# Substitutions in a minibinder designed against a DUF1854 domain-containing protein

Target, a DUF1854 domain-containing protein from the TACK group (possibly a single domain of it): MNDELKAIDPKTVKVLKAGLDTVDISVNGKLYSNVIPRKPFPLSHPEVVLLCTEDGREIGVIEDCRKLDAKSRGELEKVLDVIYYIPRIKRINKIDHKEQKYVWKVEIEEGKDIEIVTWSRCVRIMPDGRIFIKDVNGHYYEVRSLSSLDLKSKILLGTMI

Starting binder, 63 residues: QFSPKMKKKFKLFRNLQKLFFRIQKKKLKKFKGNKKKKKKFKKNLETSLSYAIEEFLAYLFSQ

Here is the predicted structure of the unmutated complex.
């Protein structure tokens, strides 16, 4: 019976090796090689991790990866952060309206300035206070919370809500 | 009616729906005895489902 995704007990999980986009992992003492970790809900429930075999079978789901031991969590998150990269906006410097689009000049947490091109209705506010901006290509950018922004950035963000 | 590839996608969609609601049930259980938190959680559930459906679709068709 495989009618639903089987919950994996996080206490039984050991990440043994991490590759670029795969992990070797022990679940309940059973060893799996070249497991592909996936996030089915990368925005709403980023802590949920689905483990898949190379041939596409679902091994099971870790319903909260934050309950893994620190080493396994770190290794798994490193792989997932590469696959599901969402840049985090530290400040908003400028938003210009050009040719039916909005061009945002922002600084991300890595210290890099980037340009984001959006439509007018591009801001999504999550129930937990995280804020996502969707660009014209469907890529997402995160603001950790409204309180994480300086006053100028808050005012600029407010013009896009 | 559907190709084998599309049948796999529909099965995965259904399993992701089941997973989403299993997660919501566990969250609701954590509010045992707290009527205000249960009410707020239930009020926000439609919004949470709307976001999750977008994520289900993106996951299915990014493969």
């Amino acid at each position: 019976m495989n009618d639903e995704l089987k919950a994996i007990d996080p206490k039984t999980v050991k990440v043994l090796k991490a590759g670029l986009d795969t992990v070797d992992i022990s679940v309940n003492g059973k060893l799996y090689s070249n497991v592909i970790p996936r996030k089915p809900f990368p925005l709403s429930h980023p802590e949920v991790v689905l483990l898949c075999t190379e041939d596409g079978r679902e091994i099971g789901v870790i319903e909260d990866c934050r309950k893994l031991d620190a080493k396994s969590r770190g290794e798994l998150e490193k792989v997932l952060d590469v696959i599901y990269y969402i840049p985090r906006i530290k400040r908003i410097n400028k938003i210009d309206h050009k040719e039916q689009k909005y061009v945002w000049k922002v600084e991300i947490e890595e210290g890099k300035d980037i340009e984001i091109v959006t439509w007018s209705r591009c801001v999504r506010i999550m129930p937990d206070g995280r804020i996502f901006i969707k660009d014209v290509n469907g890529h997402y950018y995160e603001v950790r919370s409204l309180s994480s922004l300086d006053l100028k950035s808050k005012i600029l963000l407010g013009t896009m809500i | 009616q559907f190709s084998p590839k599309m049948k796999k996608k529909f099965k995965l969609f259904r399993n992701l729906q089941k997973l989403f609601f299993r997660i919501q049930k566990k969250k609701l259980k954590k509010f045992k005895g707290n009527k205000k938190k249960k009410k707020k959680f239930k009020k926000n559930l439609e919004t949470s489902l709307s976001y999750a459906i977008e994520e289900f679709l993106a996951y299915l068709f990014s493969q």

The site centres on a target loop running from Lys39 to His45. The binder's first helix lays Leu16, Leu19, Phe20 and Ile23 against target Pro40, Phe41 and their neighbours, while its basic side chains reach target Glu4 and Glu63. The second helix meets the same loop and the strands bearing target Arg38 and Arg124.

All structures and outcomes here come from computational assessment of the interface, not from experiment. At each step, a script applies substitutions to the incumbent, the best design so far, and the variant is compared with it.

## 1. Positions 44 and 48

Provided asparagine 44 to aspartate and serine 48 to isoleucine are both present, the binder's hold is predicted to tighten. Asn44 has no persistent contact and Ser48 only grazes target Pro127, whereas both replacements pack against that proline. Binder Tyr51 also reaches target Leu43, and binder Glu54 adds a salt bridge to target Lys134 and a hydrogen bond to target Tyr140. Isoleucine plausibly suits the nonpolar proline ring, though neither substitution is tested alone. Both are carried forward.

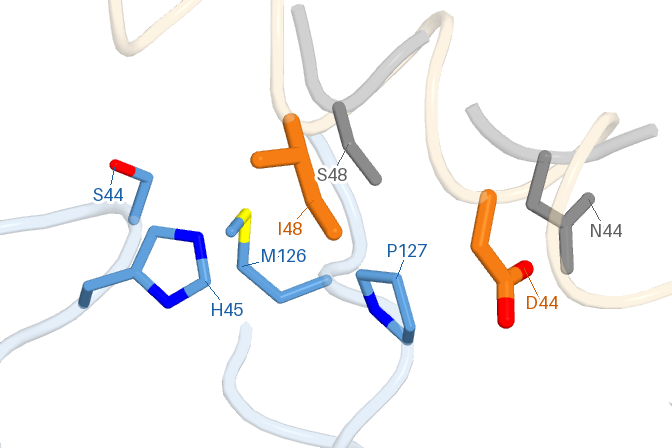
Serine 48 to isoleucine and asparagine 44 to aspartate near target Ser44, His45, Met126 and Pro127, with old side chains gray, new ones orange and target residues blue. Each close-up shows one of several predicted models, with close polar atoms joined by dashes; the text goes by what most predictions agree on, which may be fewer bonds.

## 2. Positions 24 and 48

When glutamine 24 to methionine and isoleucine 48 to alanine enter the incumbent, predicted binding declines sharply. No reliable placement of the binder emerges, so new contacts cannot be described. Methionine lacks the amide with which Gln24 hydrogen-bonds to target His45, and alanine offers target Pro127 less surface. Either could be responsible, and the incumbent stands.

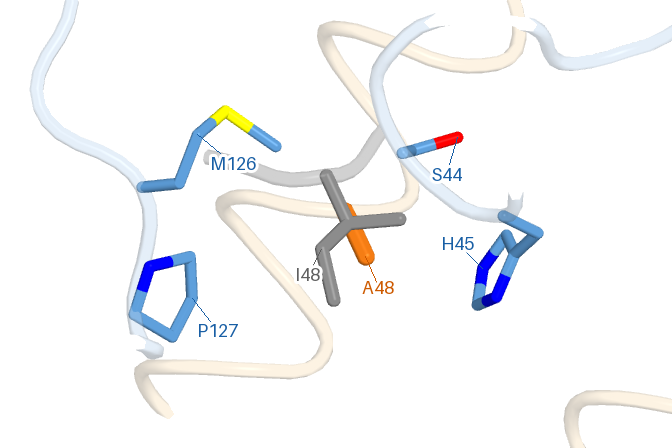
Isoleucine 48 to alanine, with target Ser44, His45, Met126 and Pro127.

## 3. Positions 15 and 48

In the variant with asparagine 15 to leucine and isoleucine 48 to proline, the modelled hold is much weaker. The binder docks differently, and neither new residue maintains a contact, where Asn15 had rested on target Leu5 and Ile48 on target Pro127. Proline, lacking a backbone hydrogen-bond donor, may distort the second helix. Neither substitution is kept.

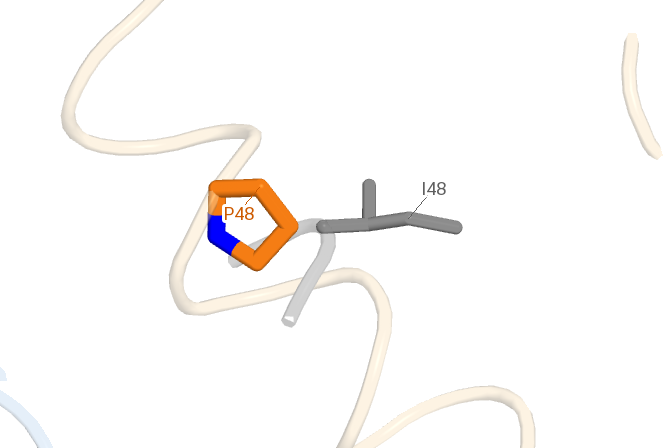
Isoleucine 48 to proline, with the old binder laid onto the new pose and no target residue near enough to draw.

## 4. Positions 24 and 63

For glutamine 24 to histidine with glutamine 63 to tryptophan, the computed verdict is a loss. His24 keeps the hydrogen bond to target His45 and also packs against it. At the binder's end, Trp63 covers target Ile36, Arg38, Cys52 and Gly56, where glutamine only brushed Arg38. Binder Tyr51 loses target Leu43, but the otherwise richer contacts do not explain the result. The incumbent remains.

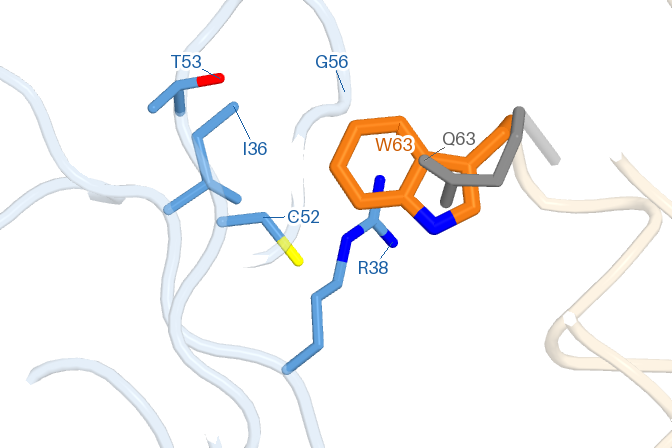
Glutamine 63 to tryptophan, with target Ile36, Arg38, Cys52, Thr53 and Gly56.

## 5. Positions 8 and 63

With lysine 8 to histidine and glutamine 63 to methionine, the binder's hold is expected to stay about the same. His8 trades a marginal contact with target Asp55 for a hydrogen bond to target Glu58, which binder Leu12 now also touches. Met63 finds no lasting partner. These peripheral changes appear to count for little, and the incumbent is retained.

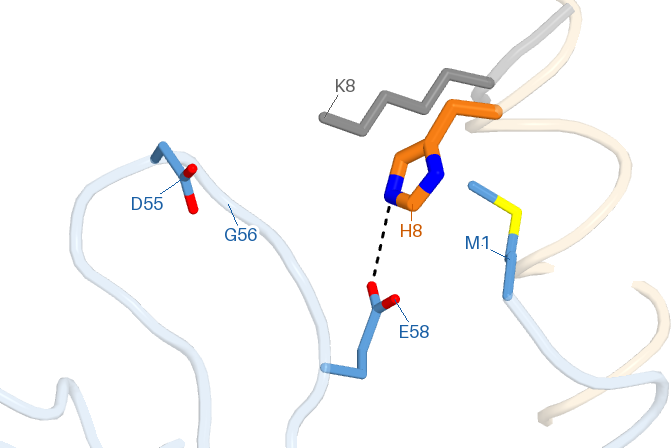
Lysine 8 to histidine, with target Met1, Asp55, Gly56 and Glu58.

## 6. Positions 15 and 51

When asparagine 15 to serine and tyrosine 51 to asparagine are introduced, predicted binding declines. Ser15 stays on target Leu5 and adds a hydrogen bond to the backbone of target Asp3. Asn51 keeps target Arg124 and Met126 but gives up Leu43, Phe132 and Tyr140, which the aromatic ring reached. That lost packing may contribute, although the two effects cannot be separated. The pair is discarded.

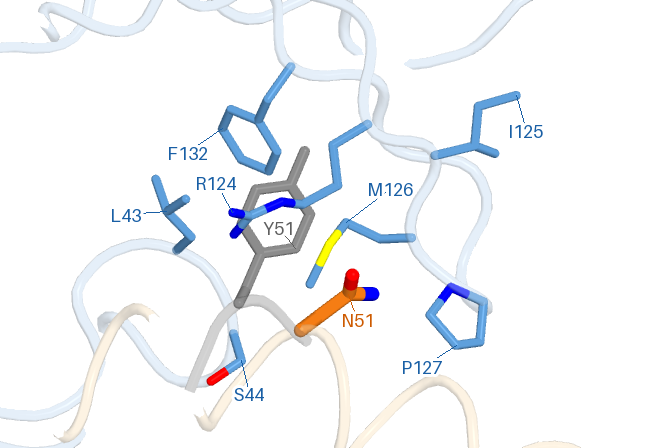
Tyrosine 51 to asparagine, with target Leu43, Ser44, Arg124, Ile125, Met126, Pro127 and Phe132.

## 7. Position 56

In the phenylalanine 56 to alanine variant, the predicted hold is stronger. Phe56 touched target Phe41 in the starting design but has no consistent contact in the incumbent. Ala56 lies lightly against target Pro40 and Phe41, and binder Ala52 now packs on Phe41. Removing the ring probably lets the second helix settle closer to the loop. This variant becomes the incumbent.

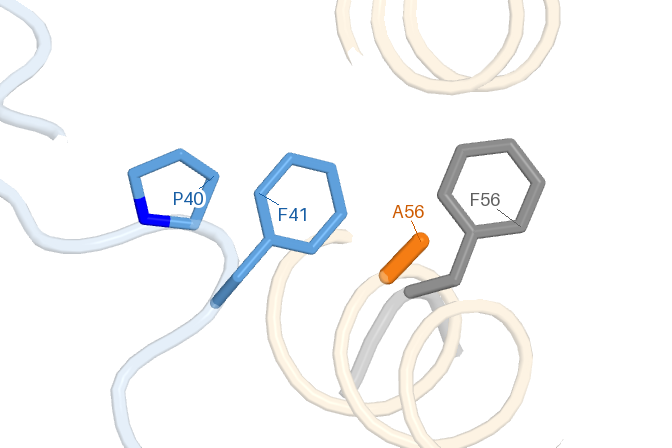
Phenylalanine 56 to alanine, with target Pro40 and Phe41.

## 8. Position 20

For phenylalanine 20 to glutamine, the computed verdict is a loss. Phe20 packs against target Phe41 and His45, while glutamine retains only Phe41. Contacts shift along the first helix, and binder Arg22 loses its salt bridge to target Glu4 and its hydrogen bond to the target Leu5 backbone. A flat aromatic side chain seems to suit these target rings better than a flexible amide. Phe20 stays.

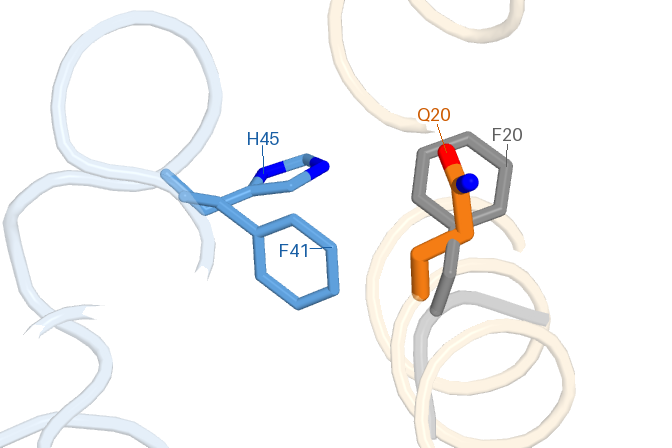
Phenylalanine 20 to glutamine, with target Phe41 and His45.

## 9. Positions 27 and 55

If lysine 27 to arginine and glutamate 55 to lysine are present, the hold is predicted to loosen greatly. Glu55 packs along target Phe41 to Ser44, hydrogen-bonding to the backbone of Leu43 and Ser44 and to the Ser44 side chain. Lysine cannot accept such bonds and, in an altered pose, lies beside the like-charged target Arg124. Arg27 lacks the bond Lys27 made to target His45. Charge reversal is a plausible but unisolated cause, and the incumbent stands.

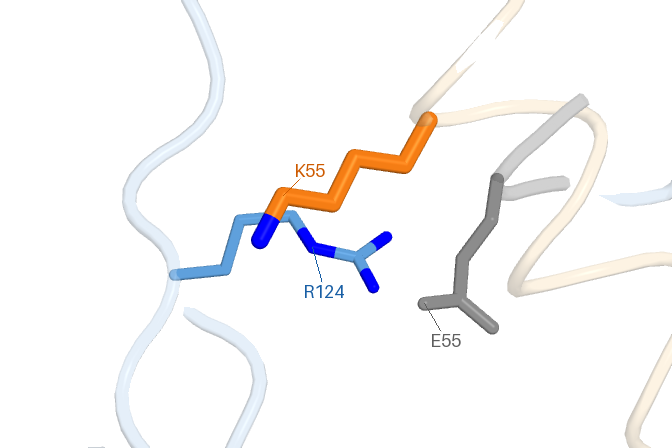
Glutamate 55 to lysine beside target Arg124, with the old binder laid onto the new pose.

## 10. Position 55

When glutamate 55 to aspartate is introduced alone, modelled binding declines. Aspartate preserves the hydrogen bonds to target Leu43 and Ser44 and loses only the packing against Ser44. The carboxylate evidently still fits the loop, but a shorter side chain may reach it with poorer geometry. Glu55 is retained.

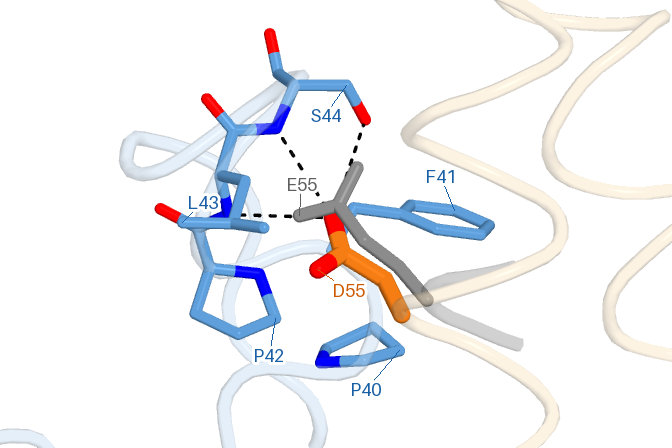
Glutamate 55 to aspartate, with target Pro40, Phe41, Pro42, Leu43 and Ser44.

## 11. Positions 26 and 46

In the variant with lysine 26 to arginine and glutamate 46 to proline, the predicted hold is stronger. Arg26 keeps the salt bridge to target Glu63, and its guanidinium group may pair more favorably with the carboxylate. Position 46, in the second helix, has no regular target contact before or after. The contacts do not reveal which substitution helps, and both are carried forward.

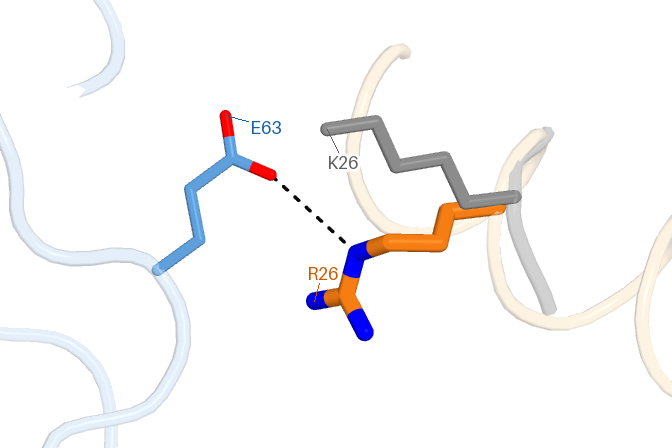
Lysine 26 to arginine, with target Glu63.

## 12. Positions 1 and 24

For glutamine 1 to histidine with glutamine 24 to glutamate, the computed verdict is a large loss. The binder adopts another pose, in which Glu24 lacks the hydrogen bond to target His45. His1 skims target Ala7 and Glu63, where glutamine had no stable contact. The incumbent is unchanged.

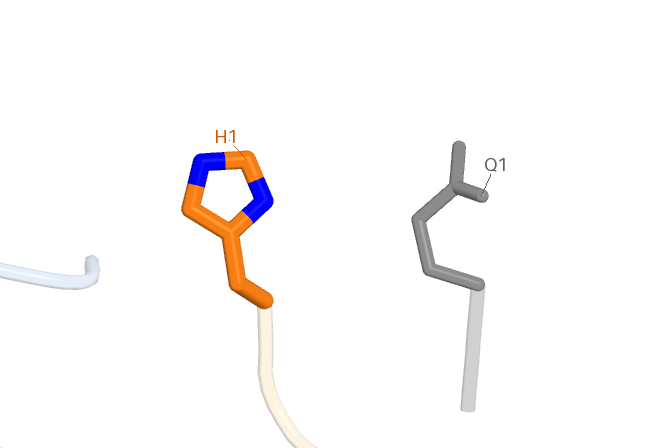
Glutamine 1 to histidine, with the old binder laid onto the new pose and no target residue within drawing range.

## 13. Position 24

With glutamine 24 to glutamate alone, the hold is predicted to loosen greatly. The pose again changes and the bond to target His45 disappears, so this substitution suffices to account for the preceding loss. Glutamate matches glutamine in size but is charged and cannot donate a hydrogen bond. The site may prefer a neutral donor, consistent with His24 preserving the bond in step 4. Gln24 stays.

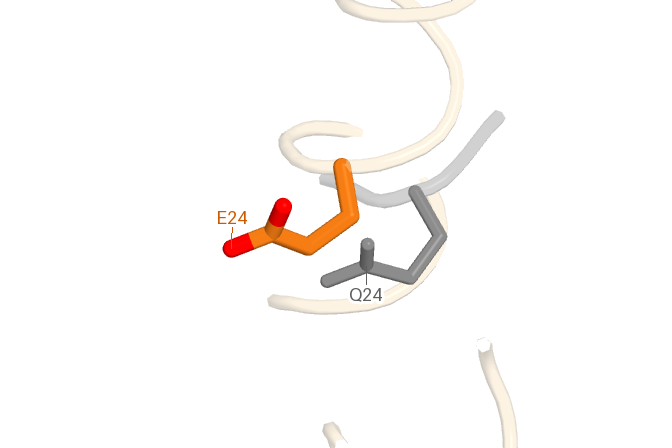
Glutamine 24 to glutamate, with the old binder laid onto the new pose and no target residue close enough to show.

## 14. Positions 16 and 56

When leucine 16 to histidine and alanine 56 to aspartate are introduced, predicted binding declines steeply. The binder repositions, and His16 loses leucine's packing on target Pro40. Asp56, replacing an alanine that only skimmed the loop, makes the hydrogen bonds to target Leu43 and Ser44 previously made by binder Glu55. A second carboxylate may compete for this site, although the polar residue at 16 could also be responsible. Neither is kept.

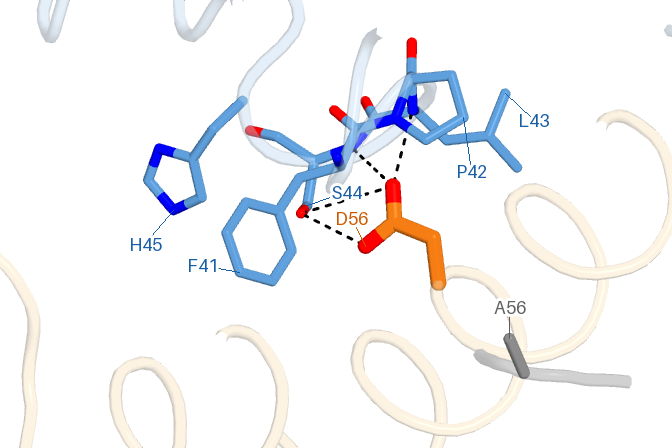
Alanine 56 to aspartate, with target Phe41, Pro42, Leu43, Ser44 and His45 and the old binder laid onto the new pose.

## 15. Positions 38 and 51

In the variant with lysine 38 to leucine and tyrosine 51 to serine, the modelled hold is stronger. Neither residue at position 38 engages the target. Ser51 still packs on target Arg124 and Met126 but lacks tyrosine's hydrogen bond to the target Ile125 backbone. Elsewhere, binder Asn15 gains target Glu4, and binder Lys30 no longer sits near target Lys67, possibly easing repulsion. The ring at 51 is thus dispensable here, so size alone is unlikely to explain step 6. Both substitutions join the incumbent, with neither individually credited.

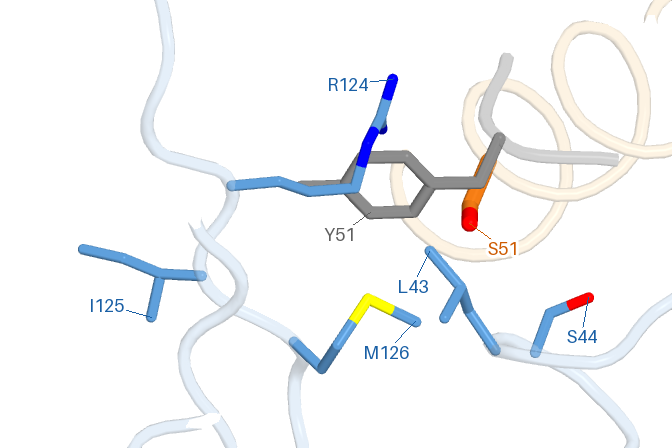
Tyrosine 51 to serine, with target Leu43, Ser44, Arg124, Ile125 and Met126.

## 16. Positions 52 and 63

For alanine 52 to leucine with glutamine 63 to alanine, the computed verdict is a large loss. Leu52 packs on target Phe41 as alanine did, and Ala63 loses a faint contact with target Arg38. New hydrogen bonds form elsewhere, but binder Lys18 and Lys27 lose theirs to target Asp3 and His45. Leucine may crowd Phe41, in keeping with the benefit of a small residue at 56. The pair is rejected.

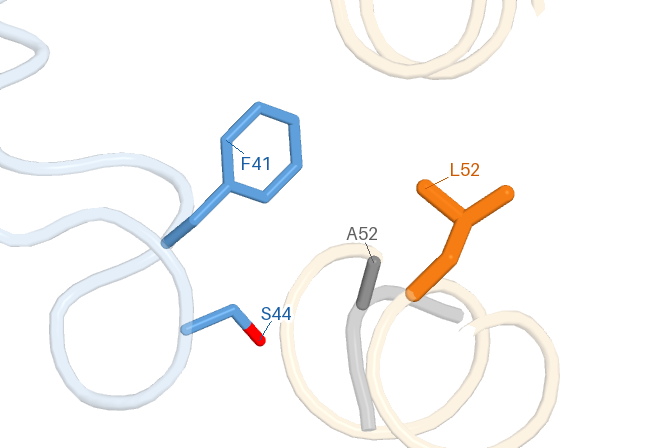
Alanine 52 to leucine, with target Phe41 and Ser44.

## 17. Positions 11 and 55

If lysine 11 to glutamine and glutamate 55 to methionine are present, the hold is expected to loosen greatly. Gln11 loses lysine's salt bridge to target Asp3 and its bond to the target Asn2 backbone. In a different pose, Met55 packs on target Leu43, Met126, Phe132 and Tyr140 without hydrogen-bonding to the loop. Nonpolar packing apparently does not replace the lost polar anchors. The incumbent remains.

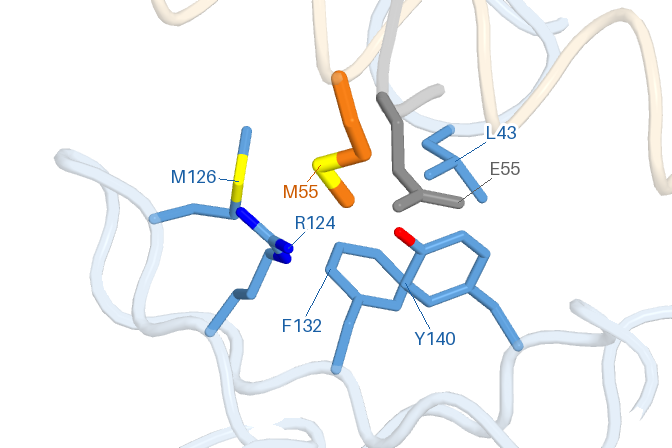
Glutamate 55 to methionine, with target Leu43, Arg124, Met126, Phe132 and Tyr140 and the old binder laid onto the new pose.

## 18. Positions 16 and 22

When leucine 16 to asparagine and arginine 22 to isoleucine are introduced, predicted binding declines sharply. Asn16 only grazes target Pro40, on which leucine packed. Ile22 cannot reproduce arginine's salt bridges to target Glu4 and Glu63 or its bond to the target Leu5 backbone. Each substitution appears chemically mismatched, putting an amide by a nonpolar patch and a hydrocarbon by an acidic one. Both are discarded.

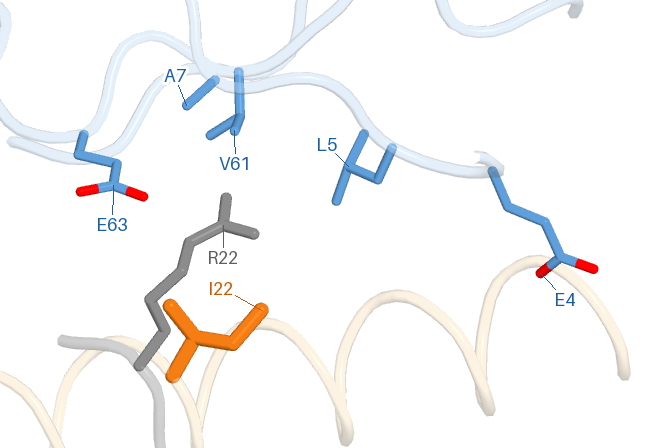
Arginine 22 to isoleucine, with target Glu4, Leu5, Ala7, Val61 and Glu63.

## 19. Positions 26 and 44

In the variant with arginine 26 to lysine and aspartate 44 to lysine, the predicted hold is much weaker. Lys26 lacks the salt bridge to target Glu63, and Lys44 leaves target Pro127 for His139 and Tyr141. Because Lys26 formed that bridge in earlier designs, the charge reversal at 44 is the likelier cause, though it is not isolated. The incumbent stands.

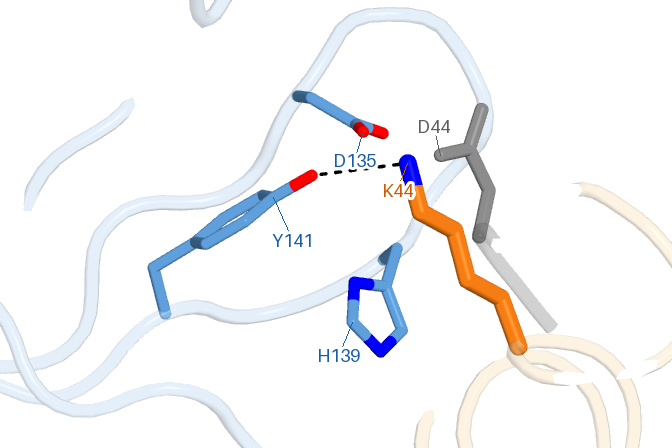
Aspartate 44 to lysine, with target Asp135, His139 and Tyr141 and the old binder laid onto the new pose.

## The final design

The best design is the variant from step 15, which differs from the start by Arg26, Leu38, Asp44, Pro46, Ile48, Ser51 and Ala56. Its interface is modelled with confidence, and it is predicted to bind far better than the starting design.

Final binder: QFSPKMKKKFKLFRNLQKLFFRIQKRKLKKFKGNKKKLKKFKKDLPTILSSAIEEALAYLFSQ

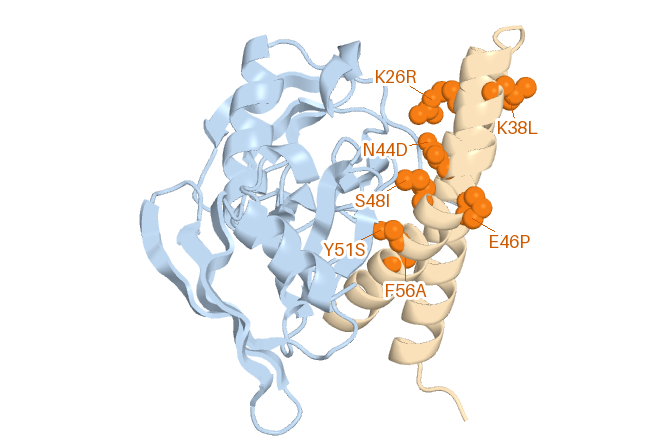
The whole final complex, with the target pale blue, the binder pale orange and side chains that differ from the start as orange spheres.

## What the predictions favor

At the target's central loop, the predictions favor glutamate at binder position 55, hydrogen-bonded to target Leu43 and Ser44. Around target Pro40 and Phe41, they favor nonpolar Leu16 and Leu19 and aromatic Phe20 on the first helix, with small alanines at 52 and 56 on the second. Target His45 is served by neutral Gln24, alongside Lys27.

On the flanks, the favored design sets Lys11, Arg22 and Arg26 against target Asp3, Glu4 and Glu63, and Glu54 against target Arg124 and Lys134. Binder Asp44 and Ile48 cover target Pro127, and Tyr59 rests on target Arg38, Pro40 and Leu50. Several of these preferences rest on paired substitutions, and positions 19, 54 and 59 are never varied.

The clearest things to avoid, each tested alone, are glutamate at 24, glutamine at 20, a shorter acid at 55 and phenylalanine at 56. Paired substitutions also caution against losing the carboxylate at 55 or the charge at 22, and against polar residues at 16, bulk at 52, aspartate at 56, proline at 48 and lysine at 44. Extra peripheral contacts do not by themselves improve predicted binding.